# Recognition of a DMP19 family protein by a nanobody

The target was a DMP19 family protein from Methylomicrobium lacus.

Target sequence: MADLIDTTVDKLIRRGFDPMRSPFAHKVAVMLVTAQGIIDNGGFEYLFGNPFHQETRLEDFIAVYEAVGAAKSAEAFQVALTRWREGLSDFESLDAVLWANSEANYKKLDEYIVNHESEYV

Starting nanobody, numbered sequentially along the chain: QVQLAESGGGLVQPGGSLRLSCSASGGIILLDYMGWYRQAPGKQRELVASIFIILGGITNYADSVKGRFTISRDNVEKRVYLEMNNLKPEDTAVYYCNAKRRRVSYWGQGTQVTVSS

Folding the sequences together gives this model.
Amino acid sequence: MADLIDTTVDKLIRRGFDPMRSPFAHKVAVMLVTAQGIIDNGGFEYLFGNPFHQETRLEDFIAVYEAVGAAKSAEAFQVALTRWREGLSDFESLDAVLWANSEANYKKLDEYIVNHESEYV
Amino acid sequence: QVQLAESGGGLVQPGGSLRLSCSASGGIILLDYMGWYRQAPGKQRELVASIFIILGGITNYADSVKGRFTISRDNVEKRVYLEMNNLKPEDTAVYYCNAKRRRVSYWGQGTQVTVSS
């Protein structure tokens, strides 16, 4: 069976998702999956160390976690962003928050997409 | 079920080149990431190169291969490539294709790369 998140994100990417210009609901789906996938594979260091983030608004990553109700993950992300902007690279405890909540965050995103169905037509 | 198929391995002299290919099948709509790991005899499997599929085409390389190896993707065919140039005996290993979807990893069978005179 097709996964609702996967189907939605694939559709948005194929339609030309733009992290600077796309509607917020589209950012919620695409940017949450992007950040969670990166952090699950290499932590915040991987995300901040890769230049692709220069093509995004980093605060949008926090906003999308907030929008789905992933408050602990959004809070950890905010702390990580603050540390990175201060030139610090100590992310281990913040990575752990995102890792522990990864499955829950995907579930919250699924619920968000269901509750905002008209935004994804 | 996701299935990965590797090709392109073989025997090559030092300084030579190979191109590995990996295709993903099995009803895949979206993968987070695809990449290559390698394992030499007596060593742990190590990341060689990866590319994030969803946004931006983010690449990552092991320090030992930077400037010599290039990972790329073909989104139309759900395929990734590893261009390996200026090969050294130290690159000798079994190379495994890896893909991830929501922290579930899928692995190919592996393809042998041997760099020897």
């Amino acid at each position: 069976m097709a996964d609702l998140i996967d189907t939605t994100v694939d559709k948005l990417i194929r339609r030309g998702f733009d992290p600077m210009r796309s509607p917020f609901a589209h950012k919620v789906a695409v940017m949450l999956v992007t950040a969670q996938g990166i952090i699950d594979n290499g932590g915040f260091e991987y995300l901040f160390g890769n230049p692709f983030h220069q093509e995004t608004r980093l605060e949008d990553f926090i906003a999308v976690y907030e929008a789905v109700g992933a408050a602990k993950s959004a809070e950890a992300f905010q702390v990580a962003l603050t540390r990175w902007r201060e030139g610090l690279s100590d992310f281990e405890s913040l990575d752990a928050v995102l890792w522990a909540n990864s499955e829950a965050n995907y579930k919250k995103l699924d619920e968000y997409i269901v509750n905002h169905e008209s935004e994804y037509v | 079920q996701v299935q990965l198929a590797e090709s392109g391995g073989g025997l090559v002299q030092p300084g030579g080149s190979l191109r590995l290919s990996c295709s993903a099948s099995g009803g895949i709509i979206l993968l987070d990431y695809m990449g290559w790991y390698r394992q030499a005899p007596g060593k742990q499997r190590e990341l060689v190169a990866s590319i994030f599929i969803i946004l931006g085409g983010i690449t990552n390389y092991a320090d030992s291969v930077k400037g010599r190896f290039t990972i790329s993707r073909d989104n139309v065919e759900k395929r990734v490539y590893l261009e390996m140039n200026n090969l050294k005996p130290e690159d000798t290993a079994v190379y495994y294709c890896n893909a991830k979807r929501r922290r579930v990893s899928y692995w190919g069978q592996g393809t042998q790369v041997t760099v020897s005179s």

All structures and binding outcomes were predicted by computation, and none was measured.

## 1. Y33F, F52H and G57S

In the starting binder, Tyr33 grazed target Asn41, Phe52 lay against target Thr34, Gly37 and Ile38, and Gly57 had no lasting contact. With Y33F, F52H and G57S, the predicted hold on the target became much tighter.

Phe33 nestled against target Ile38, Asn41 and Tyr46, His52 kept only target Ile38, and Ser57 remained free. Losing the hydroxyl may have let ring 33 settle onto a largely nonpolar patch, although its contribution was not isolated. All three substitutions were carried forward.

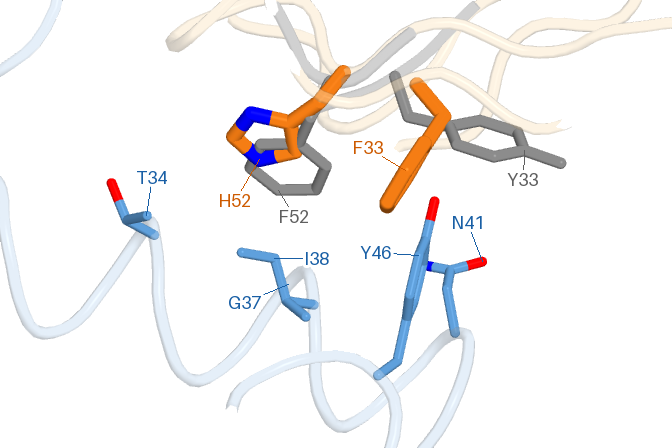
F52H and Y33F near target Thr34, Ile38, Asn41 and Tyr46, with old side chains gray, new ones orange and target residues blue. These views use one predicted model apiece and draw its polar contacts as dashes; the text follows the consensus of the predictions, so the two can differ.

## 2. S50R and H52F

Binder Ser50 lightly touched target Tyr46, and His52 rested on target Ile38. The mutant with S50R and H52F was predicted to roughly match the best design so far, and was not kept.

The binder shifted, with Arg50 hydrogen-bonding to the backbone of target Asn41 and binder Phe52 meeting target Thr34 and Ile38. Losses elsewhere, including the salt bridge from Arg101 to target Asp3, may have offset these gains.

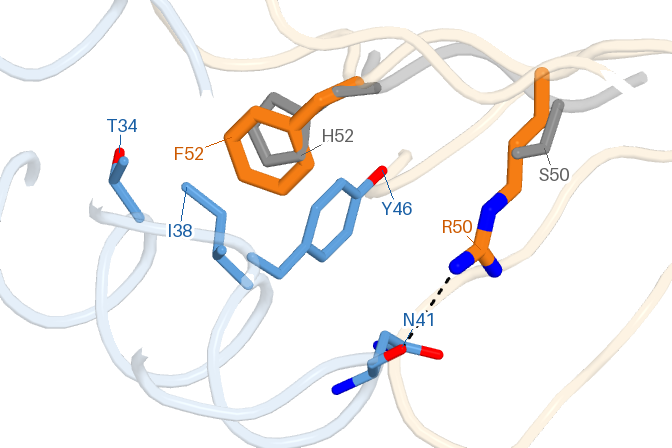
H52F and S50R beside target Thr34, Ile38, Asn41 and Tyr46.

## 3. H52N and R101Y

Binder His52 contacted target Ile38, while Arg101 formed salt bridges with target Asp3 and Asp6. When H52N and R101Y were made, computed binding fell sharply.

Asn52 only brushed target Thr34. Tyr101 lay against target Asp6 and hydrogen-bonded to it, but a neutral phenol probably made a poor replacement for a cation beside these carboxylates. Either substitution could have contributed.

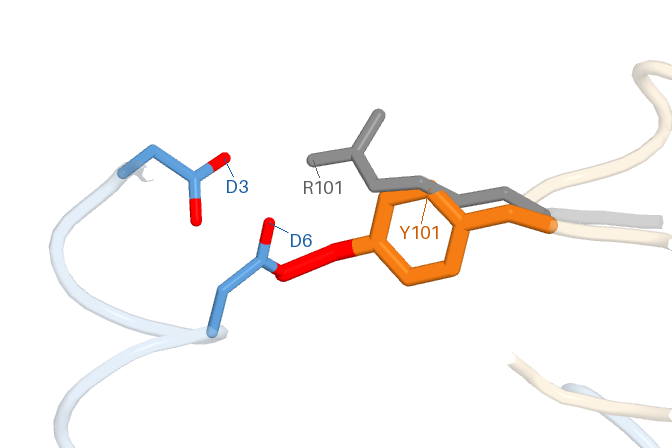
R101Y with target Asp3 and Asp6.

## 4. S50T and R101S

S50T altered the binder serine skimming target Tyr46, and R101S removed the arginine paired with target Asp3 and Asp6. The combination was predicted to be strongly unfavorable for binding.

Thr50 skimmed the same tyrosine, whereas Ser101 had no stable partner. The lost salt bridges were the likeliest cause, though a cost from threonine could not be excluded.

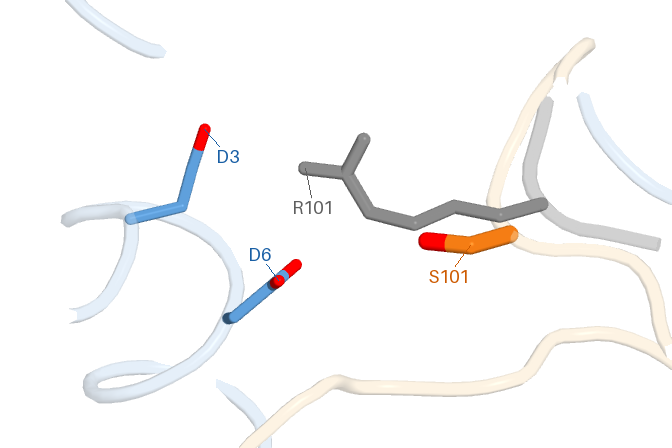
R101S alongside target Asp3 and Asp6.

## 5. L30F, L31I and H52F

Binder Leu30 sat against target Asp6 and Val9, its backbone hydrogen-bonded to that aspartate. Leu31 had no persistent contact, and His52 touched target Ile38. After L30F, L31I and H52F, the modelled hold was much looser.

Phe30 still touched target Asp6 but lost both the hydrogen bond and target Val9. Ile31 stayed unengaged, and binder Phe52 covered target Thr34, Gly37 and Ile38. The ring at position 30 may have fitted poorly against the target helix.

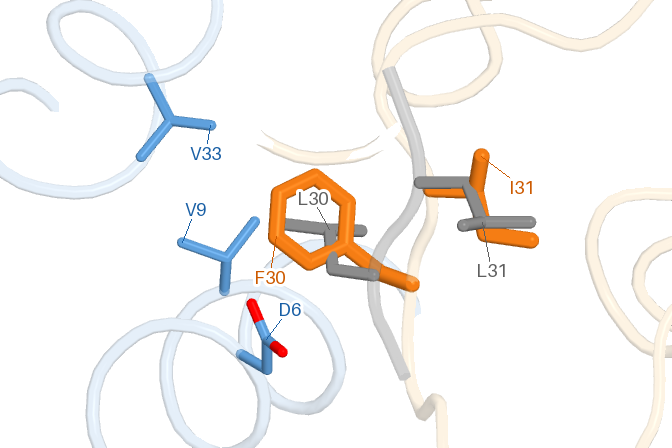
L30F and L31I near target Asp6, Val9 and Val33.

## 6. I28S and L30Y

Binder Ile28 scarcely reached target Ala2, while Leu30 engaged target Asp6 and Val9. The mutant with I28S and L30Y fell far short of the best design so far in predicted binding.

Ser28 met target Thr7 and Asp10. Tyr30 lay against target Val9, Ile13 and Val33, without the backbone bond to target Asp6. The new nonpolar contacts apparently could not compensate for a displaced loop, though the serine may also have cost something.

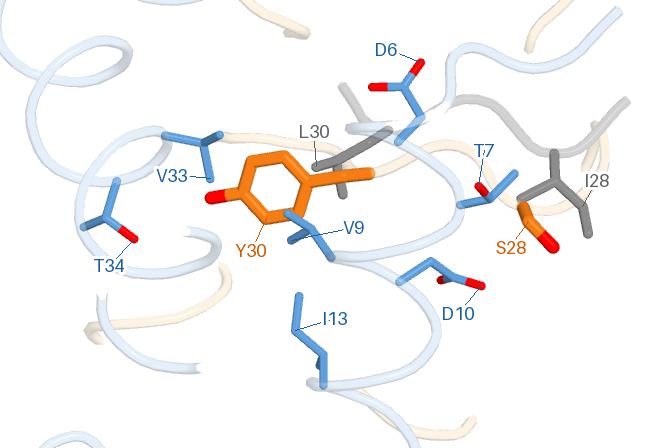
L30Y and I28S among target Asp6, Thr7, Val9, Asp10, Ile13 and Val33.

## 7. L30F and D32E

Binder Leu30 lay on target Asp6 and Val9, and Asp32 made glancing contact with target Val33, Gly37 and Tyr106. On making L30F and D32E, expected binding dropped steeply.

Phe30 added contact with target Val33, and Glu32 hydrogen-bonded to target Tyr106. Once again, however, an aromatic residue at position 30 came with loss of the backbone bond to target Asp6, suggesting that backbone placement mattered more than added surface.

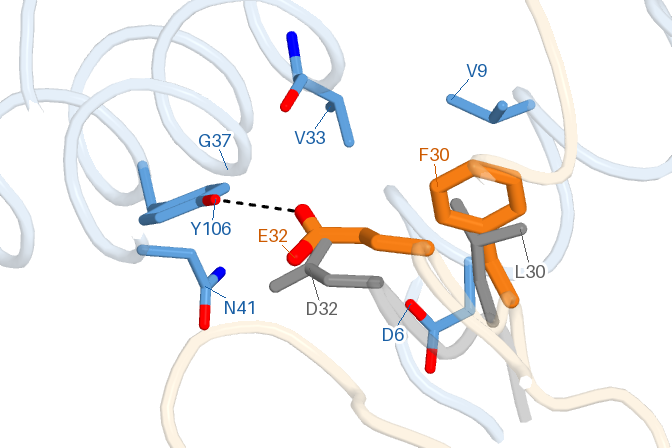
L30F and D32E with target Asp6, Val9, Val33 and Tyr106.

## 8. L30G, F33V and R102Y

Binder Leu30 contacted target Asp6 and Val9, and Phe33 covered target Ile38, Asn41 and Tyr46. Arg102 paired with target Asp3 and Asp6 and leaned on target Tyr106. Together, L30G, F33V and R102Y were highly unfavorable for predicted binding.

The mutant could not be placed reliably on the target, so its contacts were unknown. Removing nonpolar bulk and a positive charge at once plausibly left too little to anchor it.

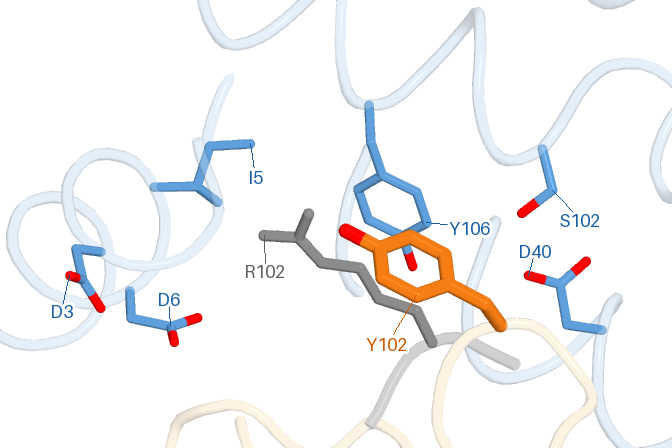
R102Y with target Asp3, Asp6, Asp40 and Tyr106.

## 9. L30N, L55H and R101K

Binder Leu30 touched target Asp6 and Val9, Leu55 touched target Thr34 and Phe52, and Arg101 bridged target Asp3 and Asp6. With L30N, L55H and R101K, the computed hold was far looser.

Asn30 hydrogen-bonded to the backbone of target Asp6 but left target Val9. His55 kept the leucine's partners and added a hydrogen bond to target Thr34, while Lys101 paired only with target Asp6. The new polar bonds probably did not repay the cost of shedding water and losing a salt bridge.

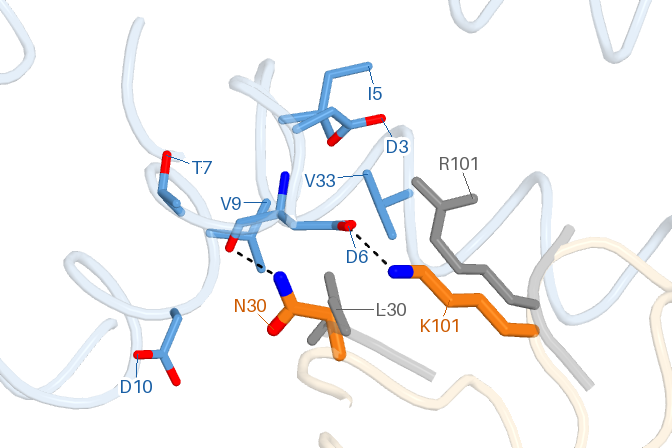
L30N and R101K beside target Asp3, Asp6 and Val9.

## 10. L55F

Binder Leu55, in CDR2, rested against target Thr34 and Phe52. L55F alone was predicted to be favorable for binding.

Phe55 retained both partners and also reached Pro19 in a target loop. Aromatic faces fit well against proline rings, and the larger side chain probably filled this nonpolar site more completely. This mutant became the best design so far.

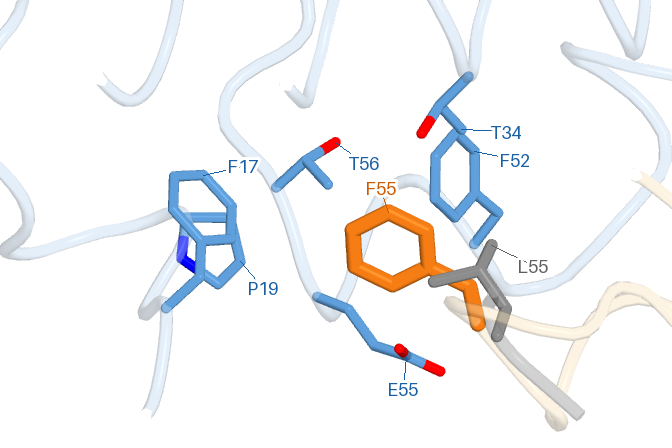
L55F among target Phe17, Pro19, Thr34 and Phe52.

## 11. F33I

Binder Phe33, in CDR1, spanned target Ile38, Asn41 and Tyr46. When F33I was made, modelled binding went down.

Ile33 kept target Asn41 and Tyr46 but lost target Ile38. Hydrophobicity alone seemed insufficient here, since the shorter, branched side chain lacked the reach of a flat ring.

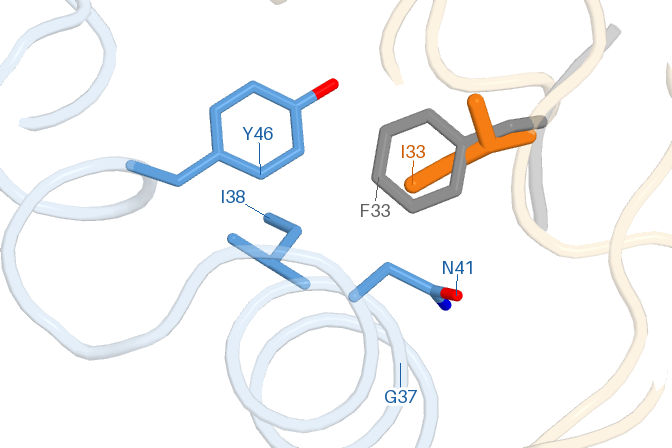
F33I near target Gly37, Ile38, Asn41 and Tyr46.

## 12. F55M and R101K

Binder Phe55 contacted target Pro19, Thr34 and Phe52, and Arg101 paired with target Asp3 and Asp6. F55M with R101K was computed to be unfavorable for binding.

Met55 retained only target Thr34, and Lys101 only target Asp6, which lost its salt bridge to binder Arg102. Flexible methionine probably filled the site less well than a ring, and lysine lacked arginine's broad charged group. The two effects were not separated.

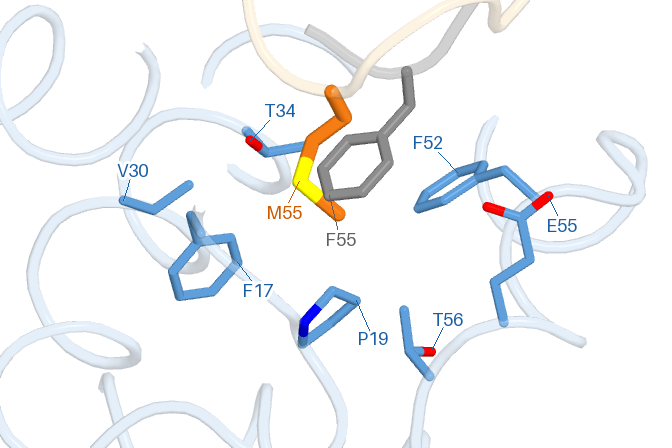
F55M with target Pro19, Thr34 and Phe52.

## 13. L30V and F33Y

Binder Leu30 sat on target Asp6 and Val9, and Phe33 on target Ile38, Asn41 and Tyr46. After L30V and F33Y, the predicted hold was neither appreciably tighter nor looser, and the mutant was set aside.

Val30 preserved the leucine's contacts, including the backbone bond, and added target Asp10. Tyr33 lost contact with target Tyr46, as did binder Ile58. The substitutions may each have been neutral, or may have cancelled.

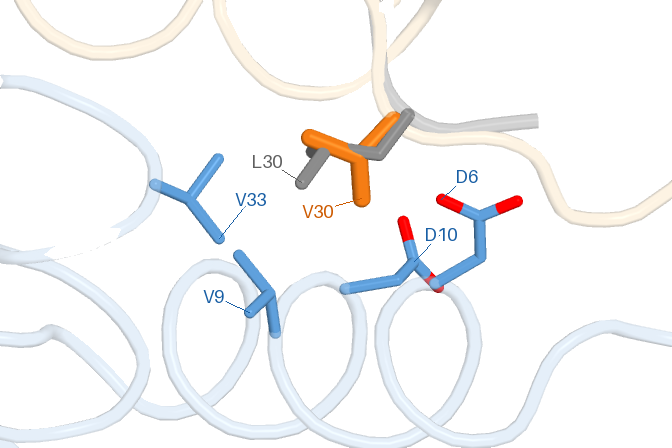
L30V beside target Asp6, Val9, Asp10 and Val33.

## 14. F33Y and I53M

Binder Phe33 lay across target Ile38, Asn41 and Tyr46, whereas Ile53 had no regular partner. The mutant with F33Y and I53M was predicted to underperform the best design so far.

Tyr33 kept the same neighbors and Met53 stayed unengaged, but binder Arg101 lost its salt bridge to target Asp3. The local contacts did not explain the decline, though partial burial of the hydroxyl was a possible cost.

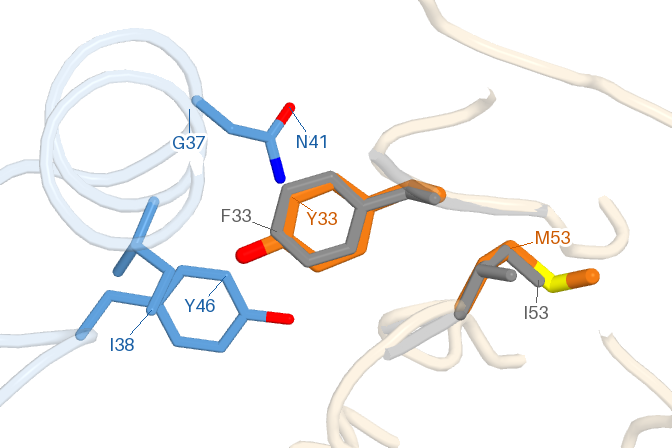
F33Y and I53M with target Ile38, Asn41 and Tyr46.

## 15. L30V and I53M

Binder Leu30 engaged target Asp6 and Val9, while Ile53 made no sustained contact. With L30V and I53M, predicted binding went up, and both were carried forward.

Val30 again kept the backbone bond and added target Asp10, and Met53 remained free. In the binder framework, the Val76 backbone hydrogen-bonded to target Arg14 and Lys78 formed a salt bridge with target Asp10. Binder Arg103 also bonded to the backbone of target Trp99. Compact valine may have allowed a closer approach to the helix. A helpful Val30 and a costly Tyr33 would fit mutants 13 to 15, but none of these substitutions was tested alone.

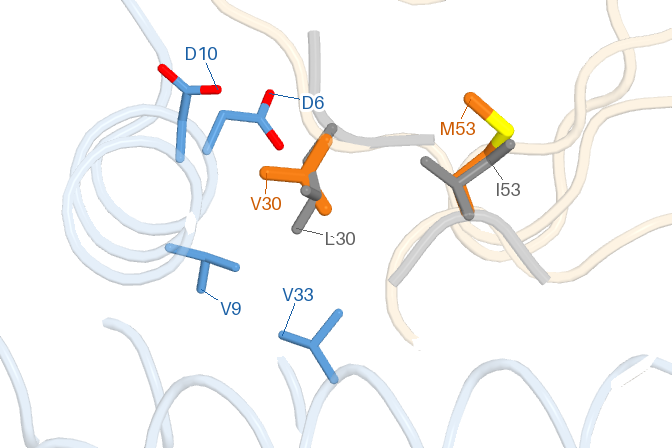
L30V and I53M with target Asp6, Val9 and Asp10.

## 16. V30A, D32E and I54R

Binder Val30 touched target Asp6, Val9 and Asp10, Asp32 touched target Gly37, and Ile54 touched target Ile13. The set V30A, D32E and I54R was unfavorable for modelled binding.

Arg54 formed salt bridges with target Asp6 and Asp10, and Glu32 hydrogen-bonded to target Tyr106. Ala30, however, touched only target Asp6, without the backbone bond, and binder Ile28 left target Thr7 and Asp10. Poorer seating of CDR1 may have outweighed the new charge pairs.

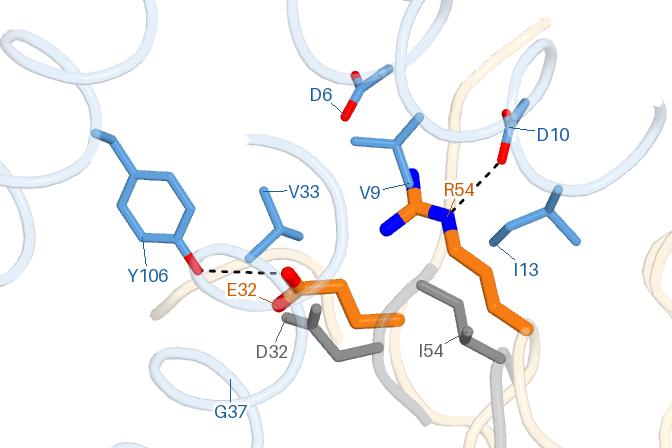
I54R and D32E among target Asp6, Asp10, Ile13, Gly37 and Tyr106.

## 17. I58E and R101T

Binder Ile58 lay among target Ile38, Tyr46, Asn50 and Phe52, and Arg101 bridged target Asp3 and Asp6. The mutant with I58E and R101T was predicted to bind far more weakly than the best design so far.

Glu58 hydrogen-bonded to target Asn50 but lost target Phe52, and Thr101 found no steady partner. Placing a carboxylate in mostly nonpolar surroundings probably compounded the loss of the salt bridges.

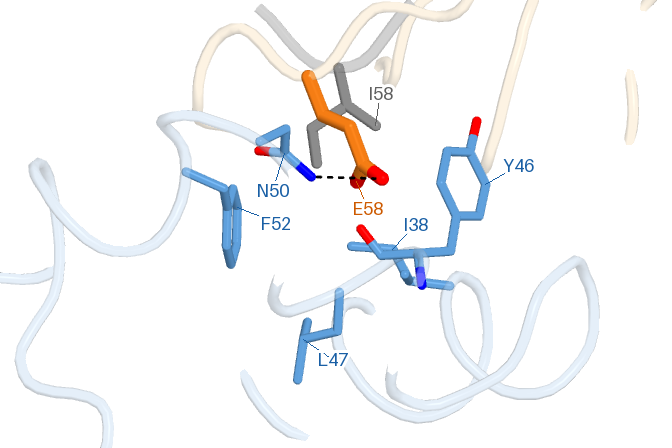
I58E near target Ile38, Tyr46, Asn50 and Phe52.

## What the target wants from a binder

Mutant 15 was the best design overall, carrying L30V, Y33F, F52H, I53M, L55F and G57S. Its interface was modelled with confidence, and its predicted binding far exceeded that of the starting nanobody.

Final sequence: QVQLAESGGGLVQPGGSLRLSCSASGGIIVLDFMGWYRQAPGKQRELVASIHMIFGSITNYADSVKGRFTISRDNVEKRVYLEMNNLKPEDTAVYYCNAKRRRVSYWGQGTQVTVSS

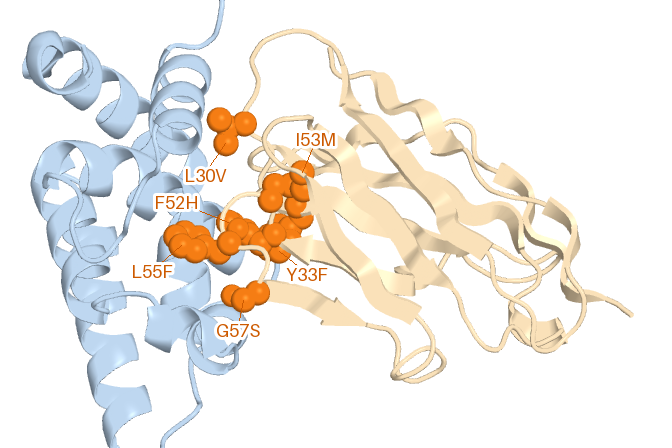
The whole final complex, with the target pale blue, the binder pale orange and side chains that differ from the start as orange spheres.

The predictions favored a branched aliphatic residue, probably best valine, at binder position 30, with its backbone bonded to target Asp6. They favored phenylalanine at position 33, against target Ile38, Asn41 and Tyr46, and at position 55, against target Pro19, Thr34 and Phe52. In CDR3 they favored arginine at position 101, facing target Asp3 and Asp6, with weaker evidence for keeping the neighboring Arg102 and the nonpolar Ile58 of CDR2. Only positions 33 and 55 were probed by single substitutions, and the separate value of binder His52, Met53 and Ser57 remained unresolved.

The predictions argued against aromatic, polar or very small residues at binder position 30, giving up the rings at 33 and 55, and replacing Arg101, even with lysine. Overall, they favored preserving close nonpolar fit and the existing salt bridges over trading them for new polar contacts.